Side-chain edits in an antibody Fv against mouse protocadherin beta-6

The starting design was an antibody Fv modelled against a cadherin domain of mouse protocadherin beta-6, where it lay across several strands and their neighbouring loops. All structures and outcomes described here were computed, so a gain or loss reflects a prediction and not a measured affinity.

Target: IRYSIPEETESGYLVAHLAKDLGFRVGELATRRARIHHRGNKELLQLDVETGNLLLKEKPDREALCGATEPCVLHFQIILENPVQFFQTELQLTDINDHSPEF

Starting design: VH: QVQLVQSGAEVKKPGASVKVSCKASGYTSTKDSINWVRQATGQGLEWMGWIDLKYGATGYAQKFQGRVTMTRNTSISTAYMELSSLRSEDTAVYYCARELESSDIIVLLYWGQGTTVTVSS VL: QSVLTQPPSVSAAPGQKVTISCSGSSSNIGDLEVSWYQQLPGTAPKLLIYDDDERPSGIPDRFSGSKSGTSATLGITGLQTGDEADYYCGTQDQESQQQLVFGGGTKLTVL

The predicted pose of the binder on its target:
Amino acid sequence: IRYSIPEETESGYLVAHLAKDLGFRVGELATRRARIHHRGNKELLQLDVETGNLLLKEKPDREALCGATEPCVLHFQIILENPVQFFQTELQLTDINDHSPEF
Amino acid sequence: QVQLVQSGAEVKKPGASVKVSCKASGYTSTKDSINWVRQATGQGLEWMGWIDLKYGATGYAQKFQGRVTMTRNTSISTAYMELSSLRSEDTAVYYCARELESSDIIVLLYWGQGTTVTVSS
Amino acid sequence: QSVLTQPPSVSAAPGQKVTISCSGSSSNIGDLEVSWYQQLPGTAPKLLIYDDDERPSGIPDRFSGSKSGTSATLGITGLQTGDEADYYCGTQDQESQQQLVFGGGTKLTVL
């Protein structure tokens, strides 16, 4: 599964309804101790096991995360227990070229 | 400061059960889980399982599935590990430990003093 | 037998440097972080290193961790007689579904 957000997205943004996307009941995430495994940046994403939602924990720093690499794709796993399962997941940071103007 | 205090040493016969307690102080985490690890004399560390203190969910090592039960009483900040159908091979020191909150996988930061369980006929 | 392999013993003189290896596979060390524990004689284990190379508060910087491929290494410099202990690596193993697995342990003797 791959999610996409613009690179200037602010913290607290709802990235995905992760429980729904993986086919789990919300209570199942808590009882199976679901968590995110980050390869390199533990501060970027948060899984709220009570809602099943994946949230952006801080505004991404594209240069620090990807440098000049295009596309900017971050890899992480969702880990569940009882039984142990791993879901490989990706987050793409998209370049916002020319948004509609605000105002 | 986090502190884990375990119940005292136990001597049991084969076929009996043992229940070890682990009282925690300094609780501060929503990811708070108590893990149990045992060590037979002169041997290595063996992970047994965890209990989540908030939700009461458990995960047991396959070797102990069916013989181990982990419970908690949140009002007194105490976790319990019960091992049934004891054999002489279960003679070990049993540790409780609290996980490091910031780690994505199980990492054991705070450890209890250990409880010696002796199983002899 | 553990999926994480450590040498059974190592030794060095006070003041020297020693390394302790932990060999695993792509289903554990290759994909997931390694922790290291010290167990002094007659005591509970103590966390030395987590997330491959991070030290918890109170652990001196003469203890270090590193990882390359499917192997992790604990380094100890400026050896002291008080460092004589058993040392264990730990991580999760995805293939055997062990949520925490320890290496067999390495006895450090300071001569």

Numbering is sequential along each chain, and binder residues carry the prefix VH or VL. Salt bridges joined VH E99 to target R33, VH K54 to target E50, and VL D31 to target R39. VH D104 in CDR-H3 ran along target residues 35 to 38, CDR-L1 covered target H37, and CDR-L3 reached the hydrophobic target residues V84 and F86. Each step edited the running best, initially this design, and was compared with it.

The first step paired VL E33→G with VL Q92→I. The glutamate had rested on target H37 and hydrogen-bonded to it, and the glutamine had hydrogen-bonded to target R35. Predicted binding was essentially unchanged, and neither edit was kept. Glycine scarcely reached target H37, while isoleucine lay against target V84. New contacts elsewhere, including a salt bridge from VH E99 to target R35, may have offset the lost bonds.

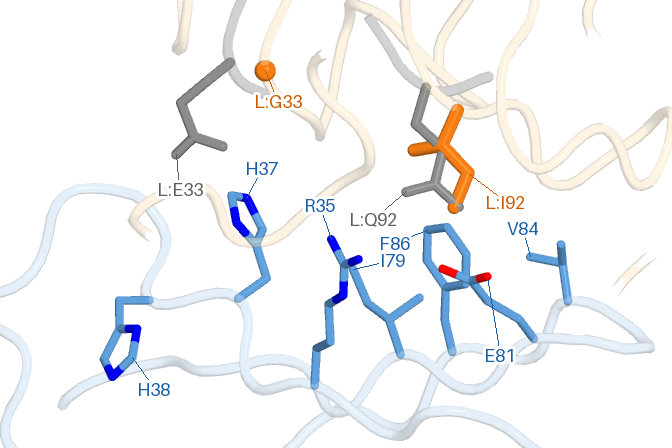
VL E33→G and VL Q92→I near target R35, H37 and V84, with old side chains in gray, new ones in orange and target residues in blue. Each close-up shows one of several predicted models, with close polar atoms joined by dashes; a bond that most other predictions lack is treated as absent in the text.

VL Q99→A shortened a CDR-L3 glutamine that had contacted target E81 and V84 and hydrogen-bonded to the former. The result was a predicted gain, and the variant became the running best. Alanine only grazed target E81, which now accepted a hydrogen bond from VH W50. The smaller residue may have let the carboxylate settle against the tryptophan.

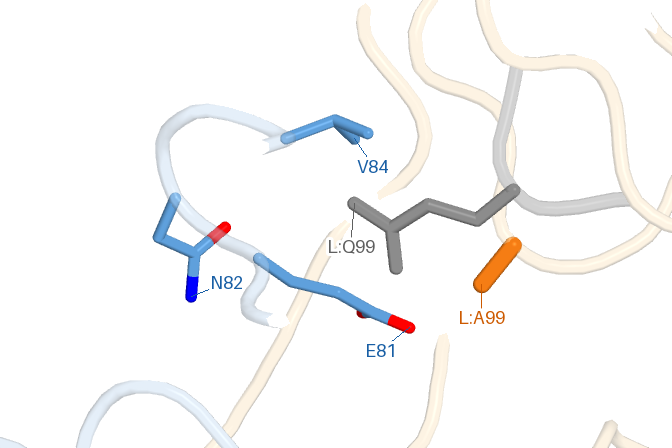
VL Q99→A beside target E81, N82 and V84.

VH E99→G removed the CDR-H3 carboxylate that paired with target R33. This was expected to hurt greatly and was set aside. The complex could no longer be modelled reliably, but loss of the salt bridge was a likely cause, perhaps compounded by a more flexible loop.

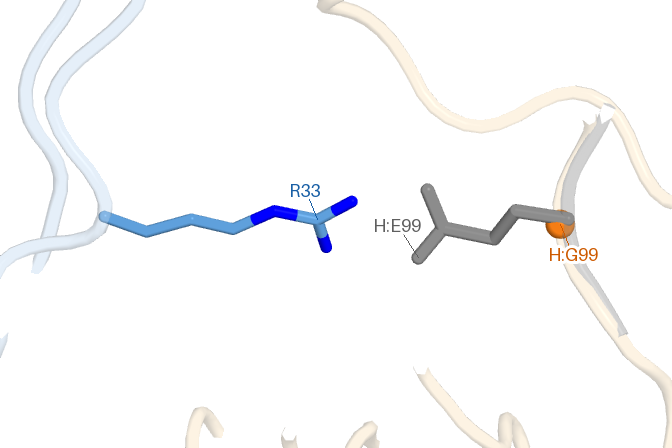
VH E99→G laid onto the earlier design's pose, with target R33.

VH D104→N put an amide in place of an aspartate that lay against target I36 and H37 and hydrogen-bonded to target H38 and, through backbone, R35. A large predicted loss ruled it out. No dependable pose emerged. Since the two side chains are similar in size, the charge or the second accepting oxygen probably mattered.

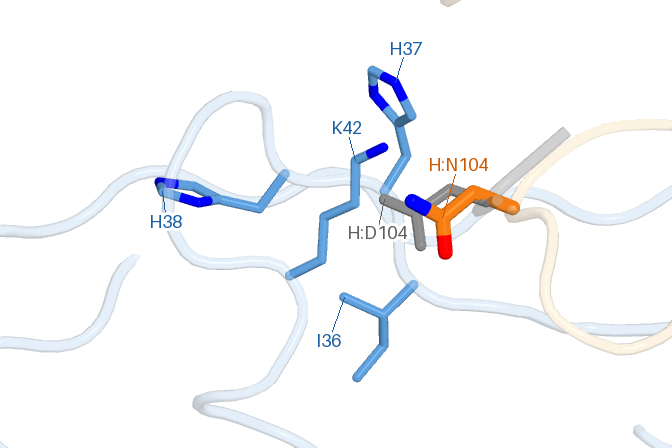
VH D104→N with target I36, H37, H38 and K42.

In the same loop, VH S102→K replaced a serine that only brushed target K42. The prediction hardly moved, and serine was retained. The lysine found no lasting partner, which suggested that it could point into solvent.

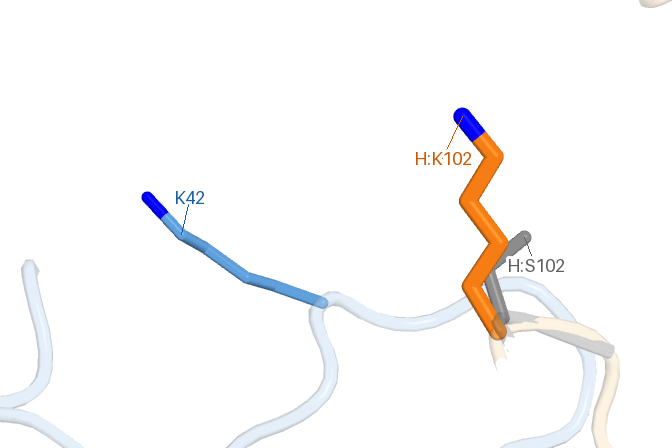
VH S102→K near target K42.

The next step combined VH D104→N with VL L32→F, altering both the aspartate along target residues 35 to 38 and a leucine seated on target H37 and F86. The pair was expected to hurt severely and was dropped. Its placement was uncertain, and because the asparagine alone had produced a large loss, little could be inferred about the phenylalanine.

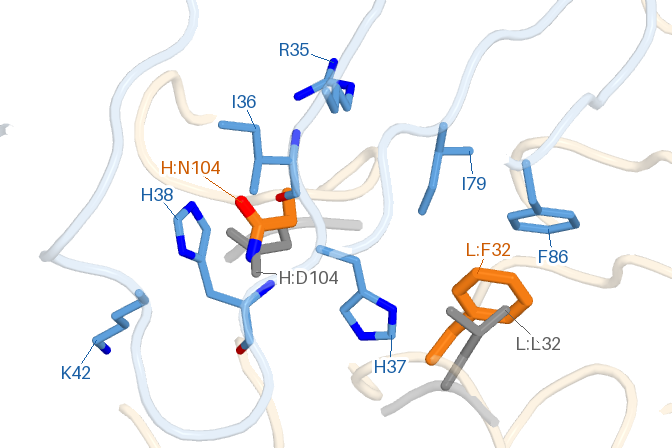
VH D104→N and VL L32→F with target H37, H38, I79 and F86.

VH T58→S was tried with VL E33→L. The threonine had made a backbone hydrogen bond to target N82, and the glutamate had bonded to target H37. The predicted loss was large, so both original residues stayed. With no trustworthy pose, the cause remained open. Glycine had been tolerated at VL position 33 in another pairing, so the missing glutamate alone seemed an insufficient explanation.

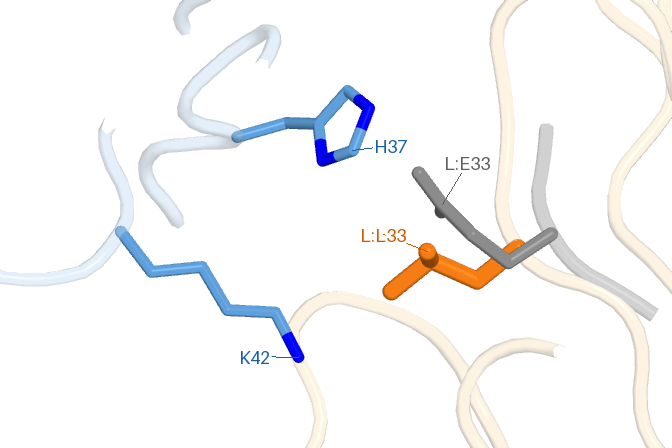
VL E33→L near target H37 and K42.

VH S102→D and VL L32→Y changed the serine near target K42 and the leucine on target H37 and F86. Together they brought a steep predicted loss and were discarded. The Fv could not be placed with confidence. The ring may have crowded the leucine's site, although the added negative charge could also have been responsible.

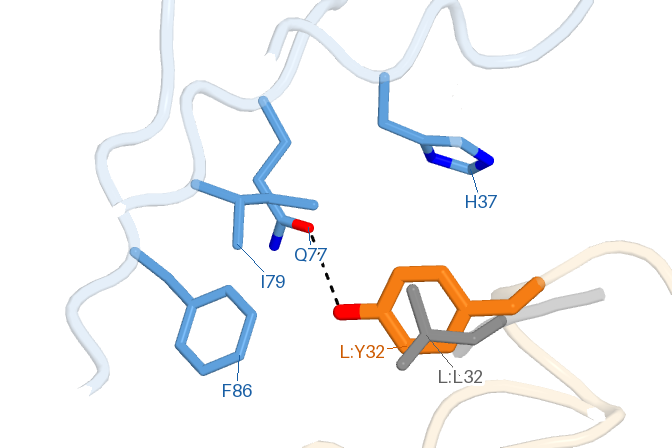
VL L32→Y among target H37, Q77, I79 and F86.

VH G59→I added a side chain in CDR-H2, where glycine had made slight contact with target N82. The edit was expected to hurt and was not adopted. Its contacts could not be established, but a branched, nonpolar residue plausibly fitted poorly beside the polar target residues E81 and N82.

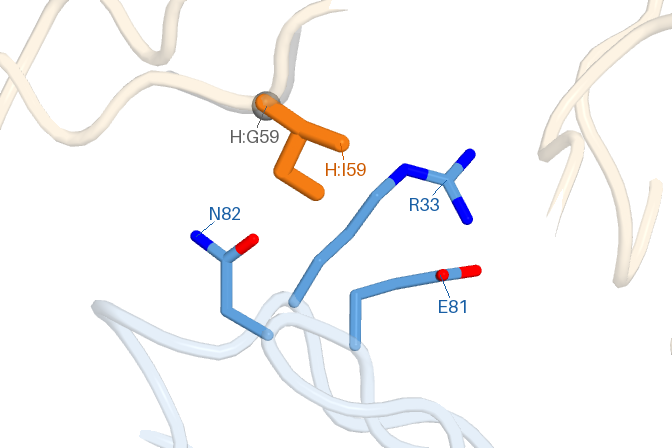
VH G59→I with target R33, E81 and N82.

VH S103→R replaced a CDR-H3 serine that had no consistent contact with the target. A large predicted loss followed, leaving the running best as it was. No reliable pose was obtained, and the serine's contacts offered no explanation. Arginine might have disturbed the loop next to VH D104 or been repelled by target K42.

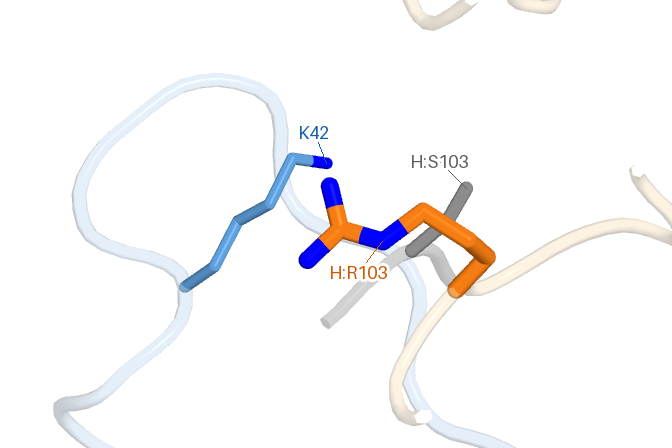
VH S103→R near target K42.

VH G59→Q and VH S103→D then revisited the glycine beside target N82 and the serine without a steady partner. This combination was expected to hurt badly and was not retained. The binding geometry was unresolved, and the loss could not be assigned to either edit.

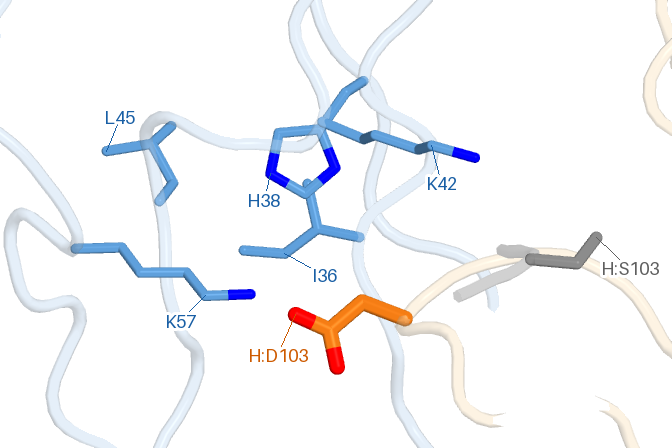
VH S103→D laid onto the earlier design's pose, near target I36, H38 and K42.

VH S102→D was next paired with VL L32→W, again replacing the serine near target K42 and the leucine on target H37 and F86. The variant was rejected with a heavy predicted loss. It had no well-defined pose. Crowding by the ring was possible, but the aspartate shared with the tyrosine variant could have explained both results.

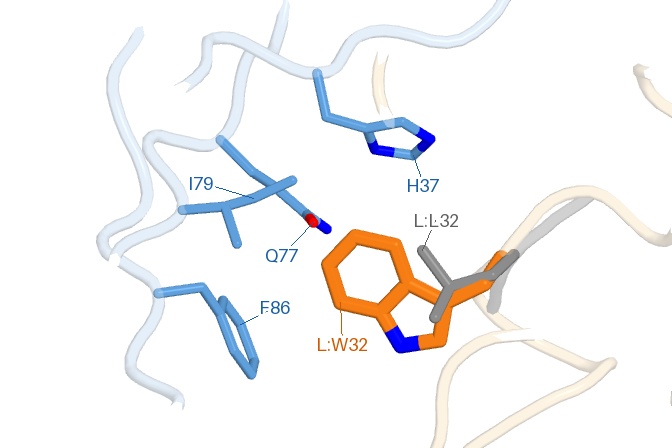
VL L32→W among target H37, Q77, I79 and F86.

In CDR-H1, VH S33→Y enlarged a serine that had only just reached target R33. The edit was expected to help greatly and entered the running best. Tyrosine now lay against that arginine, although VH Y55 lost its packing on target A30 and V49. An aromatic face suits arginine's flat, positively charged end, and this contact probably outweighed those given up.

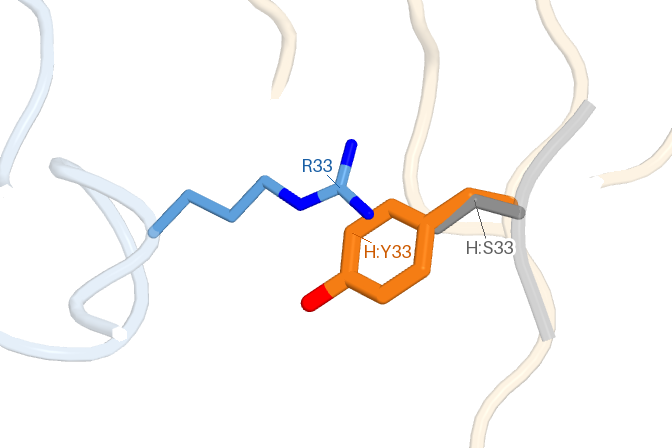
VH S33→Y beside target R33.

VH E99→Q neutralised the glutamate bridged to target R33 while preserving its length. The outcome was a large predicted loss, and glutamate remained. The model settled on no convincing arrangement. Taken with the glycine variant, this pointed to the negative charge as the property that mattered.

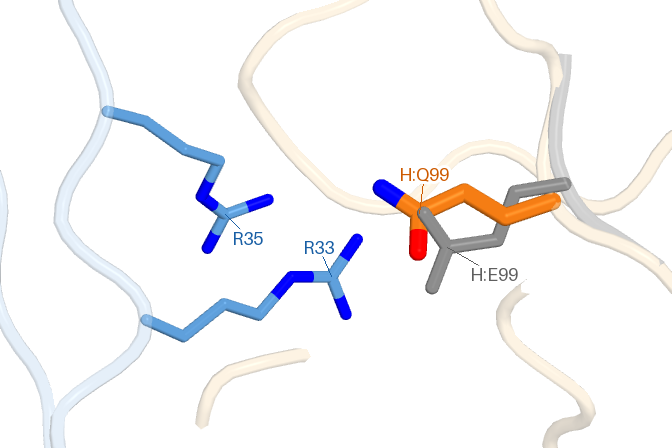
VH E99→Q laid onto the earlier design's pose, with target R33 and R35.

VH G59→N placed a short amide where glycine had skimmed target N82. It was predicted to make little difference and was not carried forward. Asparagine hydrogen-bonded to target E81 and rested against target N82. Its polarity may have suited this site better than isoleucine had, with the new contacts merely repaying the cost of displacing water.

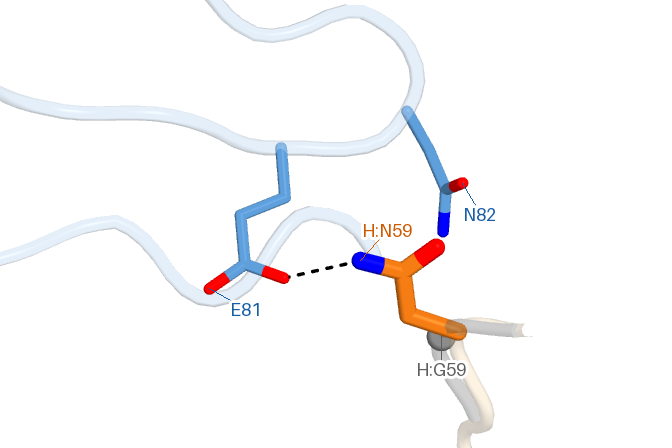
VH G59→N beside target E81 and N82.

VH Y33→Q was combined with VL Q92→Y. The tyrosine had covered target R33, while the CDR-L3 glutamine by then made only glancing contact with target R35, I79, V84 and F86. The pair was expected to hurt considerably, and neither edit survived. VH Q33 still contacted target R33 and VL Y92 met target V84 and F86, but hydrogen bonds from VH D104 to target H38 and from VL Q97 to the backbone of target V84 disappeared. Losing the ring over the arginine, accommodating the new hydroxyl, or both could have been to blame.

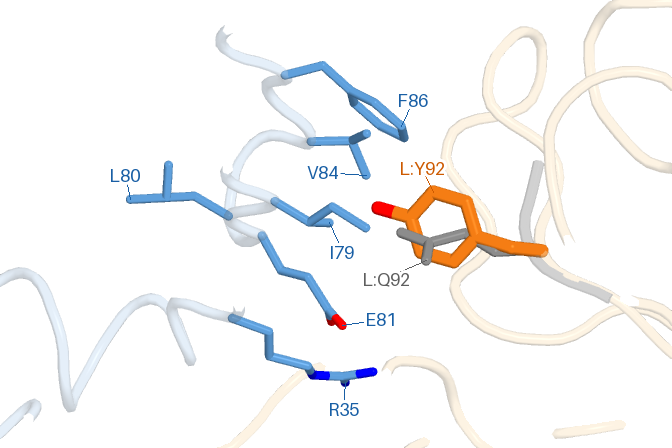
VL Q92→Y with target R35, I79, V84 and F86.

At the same positions, VH Y33→W and VL Q92→F replaced the tyrosine on target R33 and the loosely engaged glutamine. They gave a predicted gain, and both joined the running best. Tryptophan maintained the packing on target R33, and phenylalanine settled against target I79, V84 and F86. VH Y55 regained target A30, while VH I106 lost its packing on target R33. A broader ring on the arginine and better burial of the hydrophobic patch were both plausible contributors, but neither was tested alone.

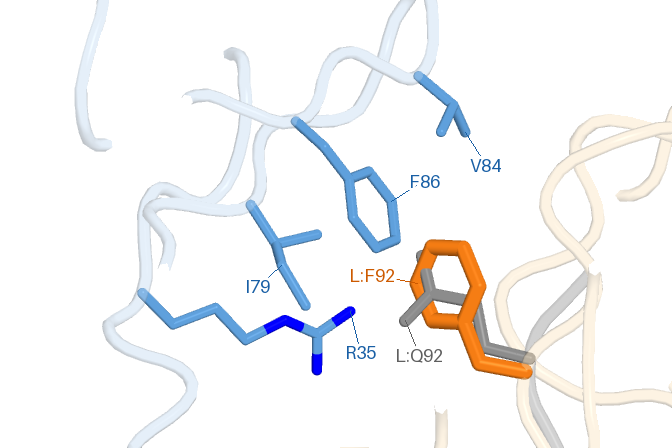
VL Q92→F with target R35, I79, V84 and F86.

VH I105→L and VL Q94→Y altered an isoleucine lightly touching target R35, H37 and I79 and a glutamine resting on target F86. The step ended in a predicted loss and was not kept. Leucine remained loosely engaged, and tyrosine still lay on target F86. Although VL D51 gained a salt bridge to target K42, VH K54 and VH Y55 lost their bonds to target E50, suggesting a shift that came at the expense of CDR-H2.

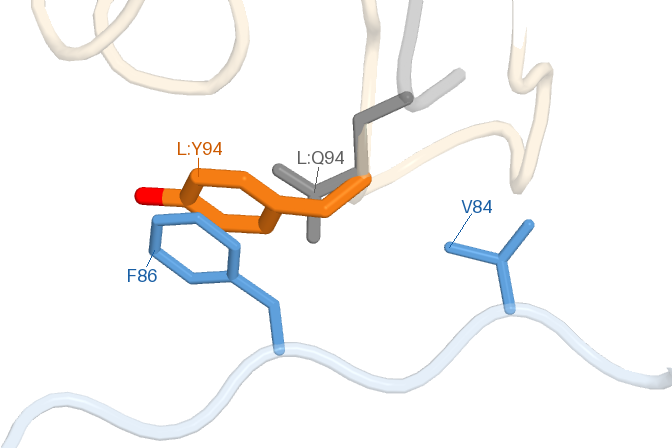
VL Q94→Y beside target V84 and F86.

The best design overall therefore carried VH S33→W, VL Q92→F and VL Q99→A. Its interface was modelled with confidence, and it showed a large predicted gain over the start.

Final design: VH: QVQLVQSGAEVKKPGASVKVSCKASGYTSTKDWINWVRQATGQGLEWMGWIDLKYGATGYAQKFQGRVTMTRNTSISTAYMELSSLRSEDTAVYYCARELESSDIIVLLYWGQGTTVTVSS VL: QSVLTQPPSVSAAPGQKVTISCSGSSSNIGDLEVSWYQQLPGTAPKLLIYDDDERPSGIPDRFSGSKSGTSATLGITGLQTGDEADYYCGTFDQESQQALVFGGGTKLTVL

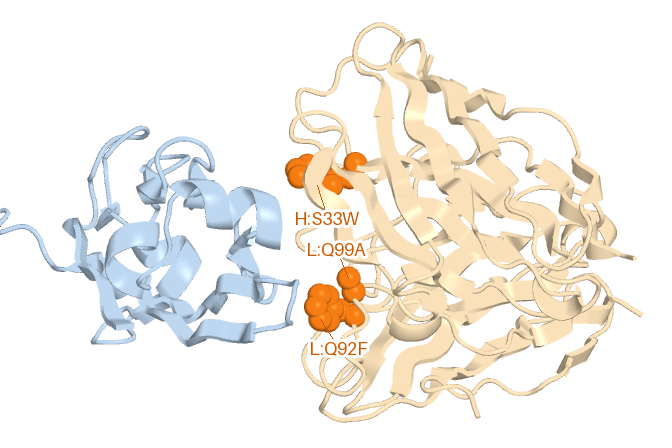
The final complex, with the target in pale blue, the binder in pale orange and the side chains that differ from the start as orange spheres.

The predictions favored a binder that met target R33 with both charge and aromatic surface: glutamate at VH 99, and tyrosine or tryptophan at VH 33 alongside VH W50. They also favored aspartate at VH 104 against target residues 36 to 38, and a small residue at VL 99 beside target E81. Phenylalanine at VL 92 appeared to suit the patch of target I79, V84 and F86, though its gain was shared with VH W33. Around these positions, the best design retained the polar contacts of VH K54 and VH Y55 with target E50, VL D31 with target R39, and VL E33 with target H37.

The predictions disfavored neutralising VH E99 or VH D104, even with the matching amide, as well as isoleucine at VH 59 and arginine at VH 103. Aromatic residues at VL 32 appeared only in losing pairs, which left leucine the better-supported choice on target H37 and F86. Slight contact alone did not mark a position as worth enlarging: added bulk was expected to help at VH 33, where a ring could meet an arginine, but brought no predicted benefit at VH 59 or VH 102.